Tuning a minibinder against an Edwardsiella phage-type domain

The target is a conserved phage C-terminal domain-containing protein from Edwardsiella, and the sequence used here may be just one domain of it.

Target sequence: MAEQVSILIDHLNQNIATLADKLGKPKPLGFRKGTSAAKQVAARLREGFTVEDCLLVMDYLSEMWGADPEMREYLCPTTIFRASKFDERVVKATNWANAGRPSRCGNSWNRGSASPFGASTGPHWNSPEGWESTL

Starting binder, a helical minibinder of 75 residues: SYEAALRVAARAYLNRNGIPASEKLQNELIKRVKDDPEFKKLGKAYLNADSKDAKKRREELMAAIKEEYKKLKSQ

Structure prediction before any mutation:
Amino acid sequence: MAEQVSILIDHLNQNIATLADKLGKPKPLGFRKGTSAAKQVAARLREGFTVEDCLLVMDYLSEMWGADPEMREYLCPTTIFRASKFDERVVKATNWANAGRPSRCGNSWNRGSASPFGASTGPHWNSPEGWESTL
Amino acid sequence: SYEAALRVAARAYLNRNGIPASEKLQNELIKRVKDDPEFKKLGKAYLNADSKDAKKRREELMAAIKEEYKKLKSQ
């Protein structure tokens, strides 16, 4: 559990750094692994959501909210992993990934350009091909 | 969408049972059930659930996927 939470917090921090770089801004400090914010991540995993589900939601929202100056500040564990929204977000993120991870343009998706989020994701623990790439 | 909901429930079922949820396995399960009227009913119930009911609807869909996974493994 703690290792999975750590992997997910690190992934969010990587997405935020990628976003800051894209905007020409300094790299932010990022979220700490031992905080109450990490408890929201752990709670979703205990409810049976997978590490893949969590990665997909973080990547989806990084693209969707990262393009919006007003929504960018909500890219934090307590908001992303809010229990009352998470089922809807996992389904939407899964659909977004199946559509080829399109980039965000204004208030719509651009299928002609792929999102940078998820391109540097490590091996998937739920994929045999991912396992072999780490061996 | 409906297929995304099926995929979410398939991942959740496989993870709960320690089964690697490869993309190939997720796709095979979805292919087997996507046109089944009972799965359409369960998937719609999950997509339309209030937040208080979402877990219950996901678990119902997972239980249906469990039965289909058993058939797949017994072939």

The site on the target combined a greasy patch (V90, V91 and loop residue F49) with acidic residues such as D53 and D87 and polar ones such as T50, S84 and T94. The binder approached it with helices 1, 3 and 4. Every structure and outcome here was computed, and none was measured at the bench.

Each mutant was built on the best design so far, called the reference, and compared with it. Swapped residues always belong to the binder.

Mutant 1. The swaps were A4K, S22A, Y46F and A54E. A4 had rested against target V91, T94 and N95, Y46 had hydrogen-bonded to D87 and touched V91, and A54 had leaned on D87. S22 had no regular partner. Predicted binding fell sharply against the reference, and no reliable pose emerged. Removing the tyrosine hydroxyl and placing a glutamate near D87 were both plausible culprits, though neither was tested alone.

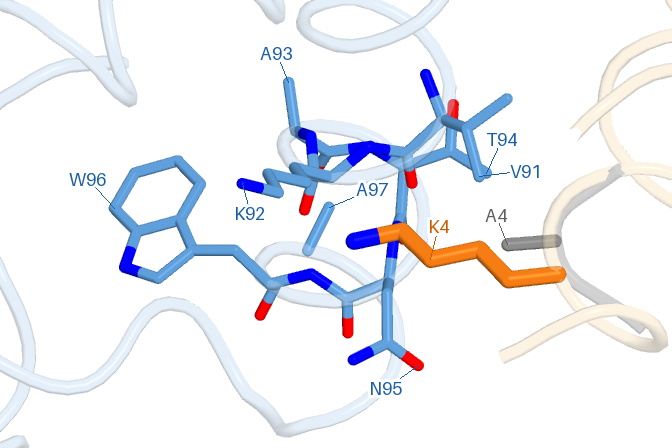
A4K overlaid on the reference pose near target V91, T94 and N95, with the old side chain gray, the new one orange and target residues blue. These views use one predicted model apiece and draw its polar contacts as dashes; only those that persist from model to model count as bonds in the text.

Mutant 2. This one combined R11A, A12T, N15Q and P20H. R11 had formed salt bridges with target E52 and D53 and a hydrogen bond to T94. N15 had touched T50, A12 had grazed G48 and T50, and P20 had no lasting contact. The swaps greatly reduced predicted affinity, leaving the binder's position uncertain. Alanine cannot replace arginine's charge or reach, so R11A was the leading suspect.

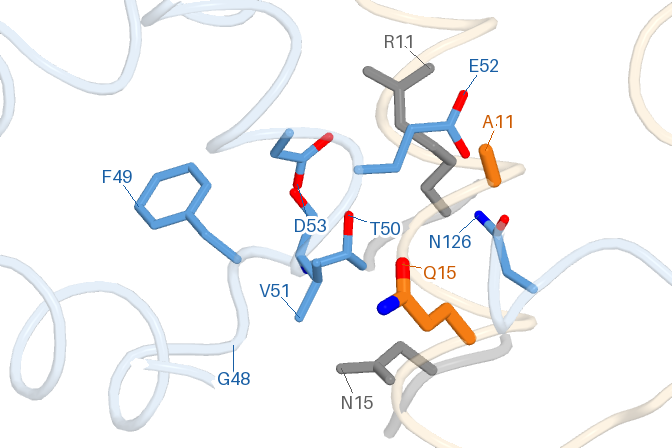
R11A and N15Q overlaid on the reference pose near target T50, E52 and D53.

Mutant 3. S51T altered a helix 4 serine that sat against target S84. Think of it as a downgrade to predicted binding, with no dependable pose to inspect. Threonine's extra methyl group may have crowded the spot, or its branched side chain may have suited the helix less well.

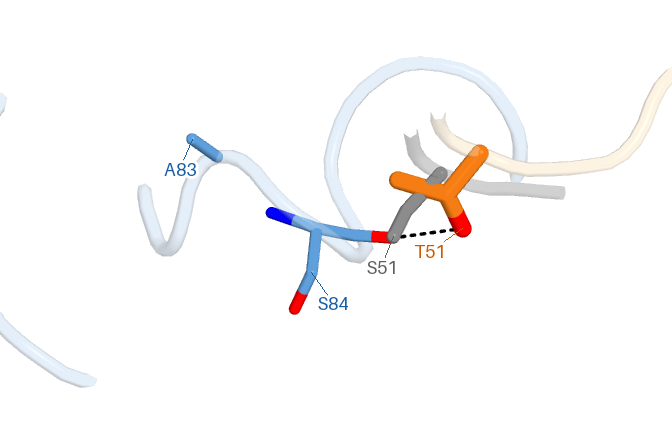
S51T beside target A83 and S84.

Mutant 4. R7M replaced an arginine that lay against target T94. The model suggested that this left affinity lower than before, and it could not place the binder reliably. Methionine is long but uncharged, so losing a positive charge near an acidic site may have mattered.

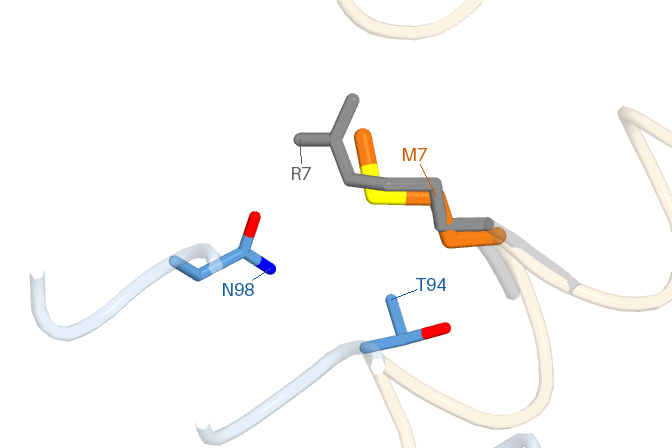
R7M overlaid on the reference pose near target T94 and N98.

Mutant 5. L14F, R32K, D36S and A45K all changed residues with no consistent hold on the target. Computed binding went down against the reference, and the pose became uncertain. The contacts did not explain this, although a disturbance of the binder's own fold was possible.

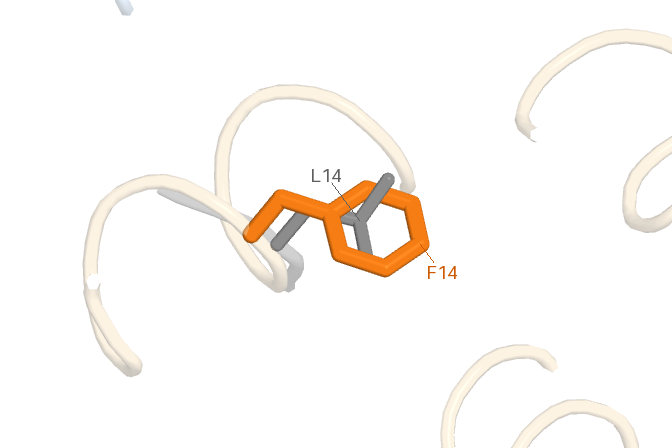
L14F overlaid on the reference pose, with no target residue near enough to draw.

Mutant 6. Y46A removed the ring that touched target D87 and V91, along with the hydroxyl that bonded to D87. The substitution sharply reduced predicted affinity, and no trustworthy pose remained. As a lone swap, it showed that the model depended on this tyrosine, probably because it offered both a packing surface and a hydrogen bond donor.

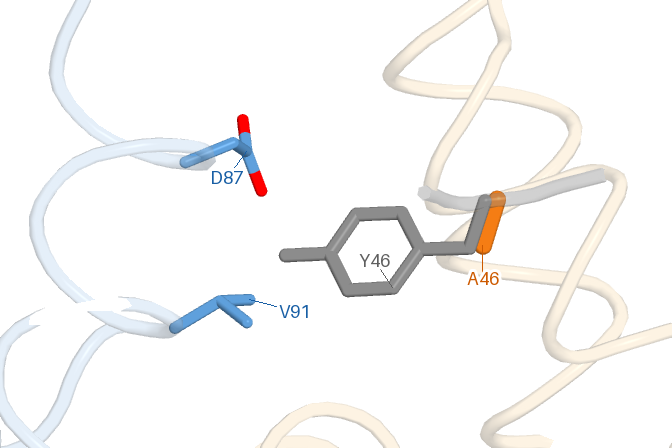
Y46A overlaid on the reference pose near target D87 and V91.

Mutant 7. R11N and S22H changed the arginine that reached target E52, D53 and T94, plus a loop serine with no regular partner. The pair was a major downgrade to modelled binding, without a reliable pose. Asparagine can hydrogen-bond, but it is short and neutral. Together with mutant 2, this hinted that position 11 needed length and positive charge.

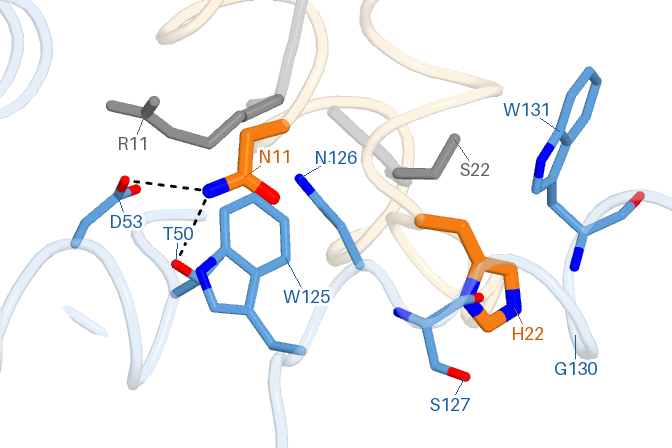
R11N and S22H with target T50, D53 and the stretch around W125.

Mutant 8. I30L changed a helix 2 residue that made no sustained contact with the target. The model suggested that it left affinity far higher than before, and this became the reference. L30 did not engage the target either, but binder A5 now met target V91 and binder Q26 hydrogen-bonded to E52. Leucine branches farther from the backbone and generally suits helices better, so it may have settled the fold and presented the binding face more favorably.

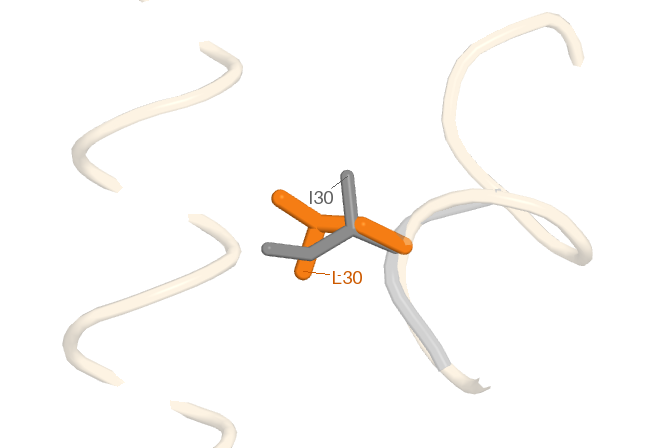
I30L with the earlier binder overlaid on the mutant's pose and no target residue near enough to draw.

Mutant 9. The swaps were K24E, F39K, L47A and S51G. K24 and F39 had no regular partners, L47 had brushed target V91, and S51 had sat against S84. Predicted binding went up against the reference, and all four were carried forward.

A47 no longer held a contact, and G51 only grazed S84. Elsewhere, binder V8 gained target F49, A12 settled against G48, and R16 hydrogen-bonded to the backbone of E47. In exchange, binder A4 lost N95, R7 lost T94, and R11 stopped resting on E52. Smaller side chains at 47 and 51 may have let the binder shift toward the target's G48 loop, but no single swap could be credited.

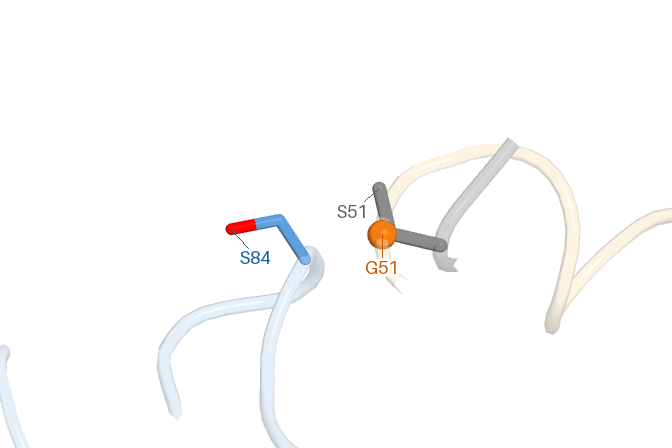
S51G beside target S84.

Mutant 10. This one carried A12F, A45K, G51E and I65L. A12 had rested on target G48 and G51 had skimmed S84, while A45 and I65 had no lasting contacts. The swaps greatly reduced predicted affinity.

F12 spread across target E47, G48 and F49, E51 formed a salt bridge with K85, and binder A4 regained N95. However, binder V8 and R58 both lost F49, and R58 lost a salt bridge with E47. The larger side chains may have made their own contacts by displacing more valuable ones.

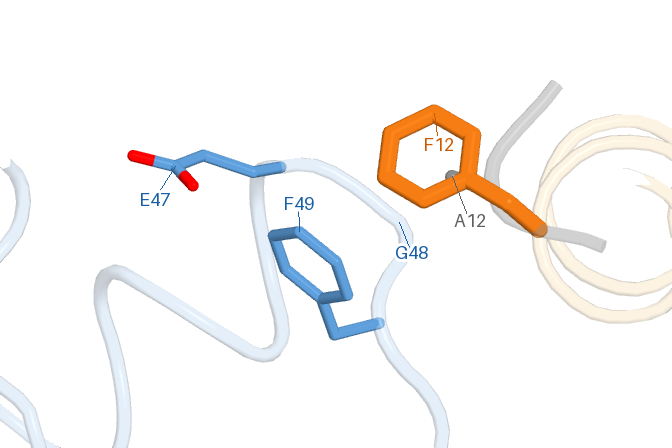
A12F beside target E47, G48 and F49.

Mutant 11. N15Y replaced an asparagine that hydrogen-bonded to the backbone of target G48 and touched T50. Think of it as a steep downgrade to predicted binding. Y15 kept T50 but bonded to target Q4 instead of G48. Binder A4 picked up V91 and N95, while V8 lost F49, A12 lost G48, and R58 lost its bridge to E47. The ring probably pushed helix 1 away from a loop that the compact amide had fitted closely.

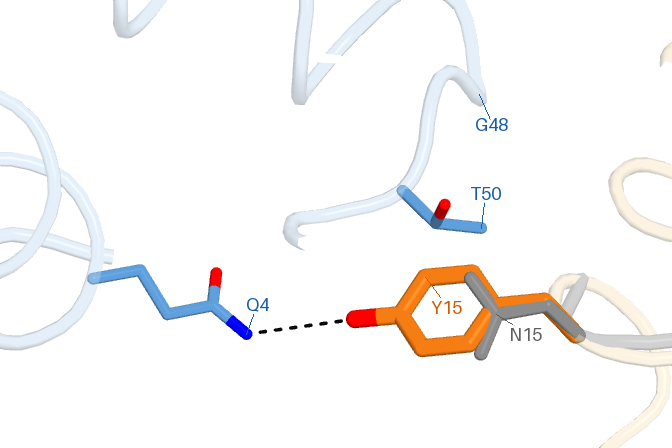
N15Y near target Q4, G48 and T50, with the earlier binder overlaid on the mutant's pose.

Mutant 12. A4E and R16Y changed the alanine against target T94 and the arginine bonded to the E47 backbone. The model suggested that they left affinity much lower than before, and it found no convincing pose. Adding an acid and removing a base both made the binder more negative, which probably suited this acidic site poorly.

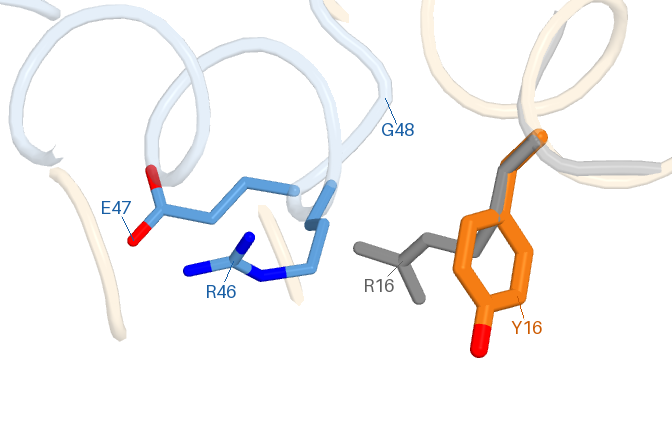
R16Y overlaid on the reference pose near target R46, E47 and G48.

Mutant 13. R16K and Y46H altered the hydrogen bond donors to the target's E47 backbone and to D87, respectively. Computed binding dropped steeply against the reference, with no reliable placement. Lysine keeps the charge but lacks arginine's broad bonding group, and histidine is shorter than tyrosine. Either may have spoiled the bonding geometry.

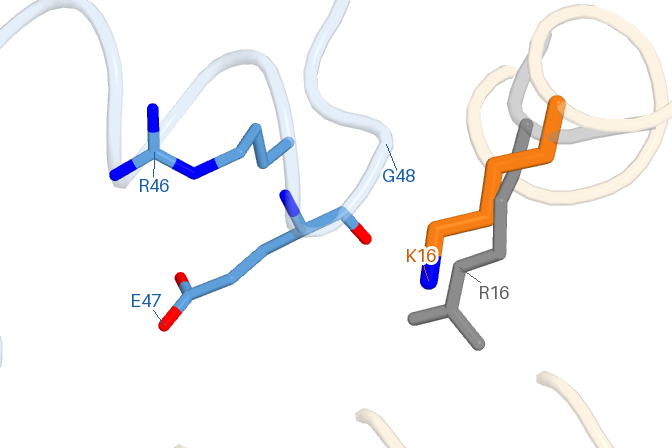
R16K overlaid on the reference pose near target R46, E47 and G48.

Mutant 14. The swaps were A4Y, N15T, K55V and R58H. A4 had touched target T94, N15 had engaged G48 and T50, and K55 had grazed E47 and D87. R58 had formed salt bridges with both of those acids and lain against F49. The set sharply reduced predicted affinity and left the pose unresolved. Short, mostly neutral histidine was unlikely to keep those bridges, though the other swaps could have contributed.

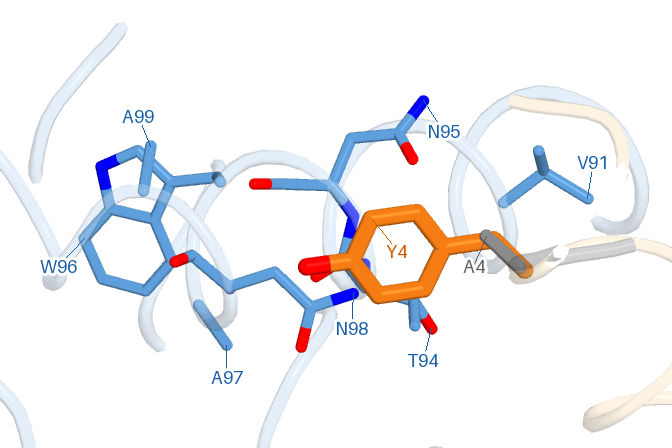
A4Y overlaid on the reference pose near target V91, T94 and N95.

Mutant 15. K52S shortened a helix 4 lysine with no regular partner on the target. It was a neutral edit for predicted binding, and the reference stayed. S52 made no lasting contact either, so this particular charge appeared dispensable.

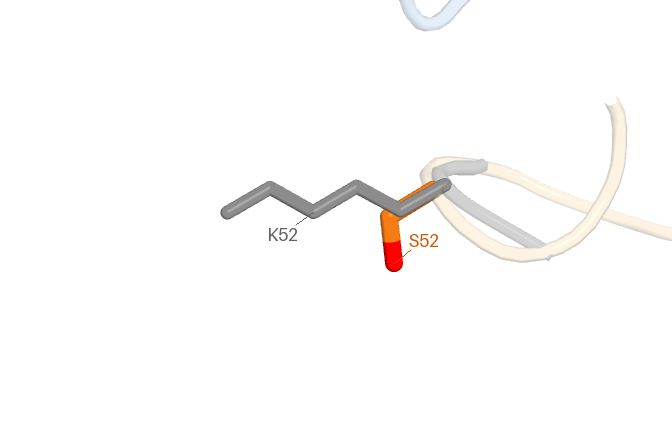
K52S, with no target residue near enough to draw.

Mutant 16. K40R changed a helix 3 lysine that did not consistently touch the target. The model suggested that it left affinity about where it was, and the swap was not kept. R40 also stayed out of the interface, and trading one positive side chain for another presumably changed little.

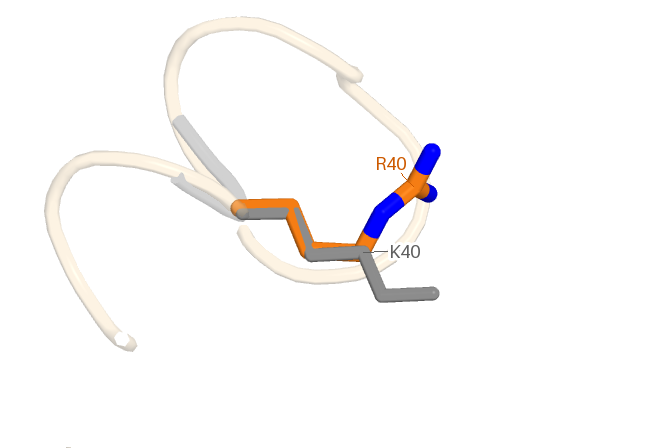
K40R, with no target residue close enough to show.

Mutant 17. This one combined A4S, V8N, R16A and R58Y. A4 had touched target T94, V8 had nestled against F49, V90 and V91, R16 had bonded to the E47 backbone, and R58 had engaged E47, D87 and F49. Predicted binding fell far below the reference, and no credible pose formed. A polar amide facing the greasy patch and the loss of two arginines offered several possible causes that could not be separated.

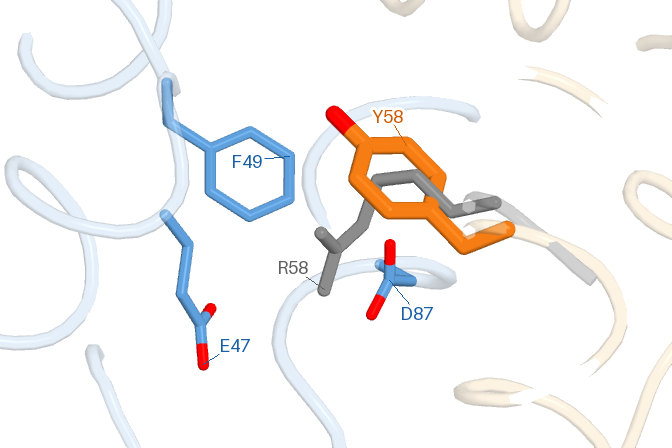
R58Y overlaid on the reference pose near target E47, F49 and D87.

Mutant 18. A10I and K40R changed residues in helices 1 and 3, neither of which held on to the target. The swaps enhanced predicted affinity, and both entered the reference. Neither new side chain made a sustained contact, but binder R16 now also rested on target G48. Since K40R alone had been neutral, A10I was the likelier cause, perhaps by filling space within the binder and steadying helix 1.

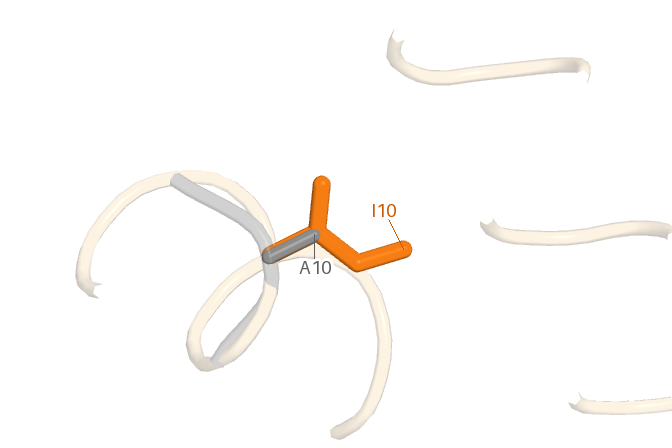
A10I with the earlier binder overlaid on the mutant's pose and no target residue near enough to draw.

Mutant 19. The swaps were R11K, A12H, A54K and K55M. R11 had bonded to target D53 and T94, A12 had sat on G48, A54 had leaned on D87, and K55 had brushed E47. Think of the set as a large downgrade to predicted binding, with no dependable pose. Lysine may have failed to reach both of R11's partners, or the larger residues at 12 and 54 may have crowded the target.

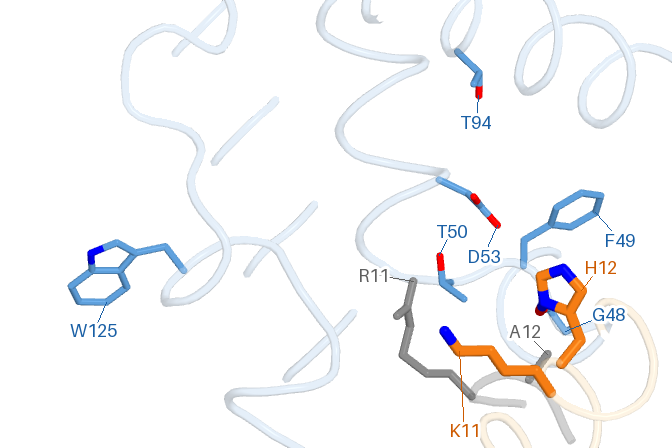
A12H and R11K near target G48, F49, T50, D53 and T94.

The best design was mutant 18, which carried A10I, K24E, I30L, F39K, K40R, L47A and S51G. Its predicted binding was far better than the starting binder's, and its interface was modelled with confidence.

Final sequence: SYEAALRVAIRAYLNRNGIPASEELQNELLKRVKDDPEKRKLGKAYANADGKDAKKRREELMAAIKEEYKKLKSQ

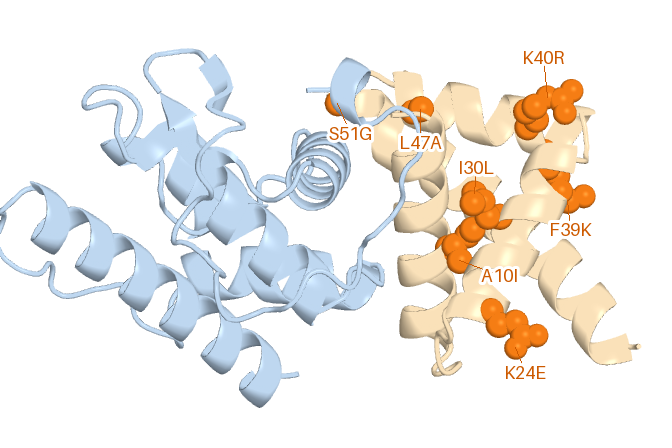
The final complex, with the target pale blue, the binder pale orange and side chains that differ from the start as orange spheres.

For this target, the predictions favored a small hydrophobic center ringed by hydrogen bond donors and positive charges. Binder V8 met target F49, V90 and V91, with A5 alongside on V91. Around it, R11 paired with target D53 and T94, R58 bridged E47 and D87, and R16 reached the E47 backbone. Single swaps gave the firmest support to tyrosine at 46, bonded to target D87, and compact asparagine at 15, bonded to the G48 backbone. The case for V8 and these arginines rested on their contacts and on combined swaps.

The predictions also favored keeping binder positions 4, 12, 51 and 54 small, and avoiding added acids on the binding face or bulky rings against the target's G48 loop, even when these made new contacts. The computed gains came with swaps outside the interface or at its edge, notably I30L and probably A10I, which suggested keeping the contact residues and refining the helices that hold them.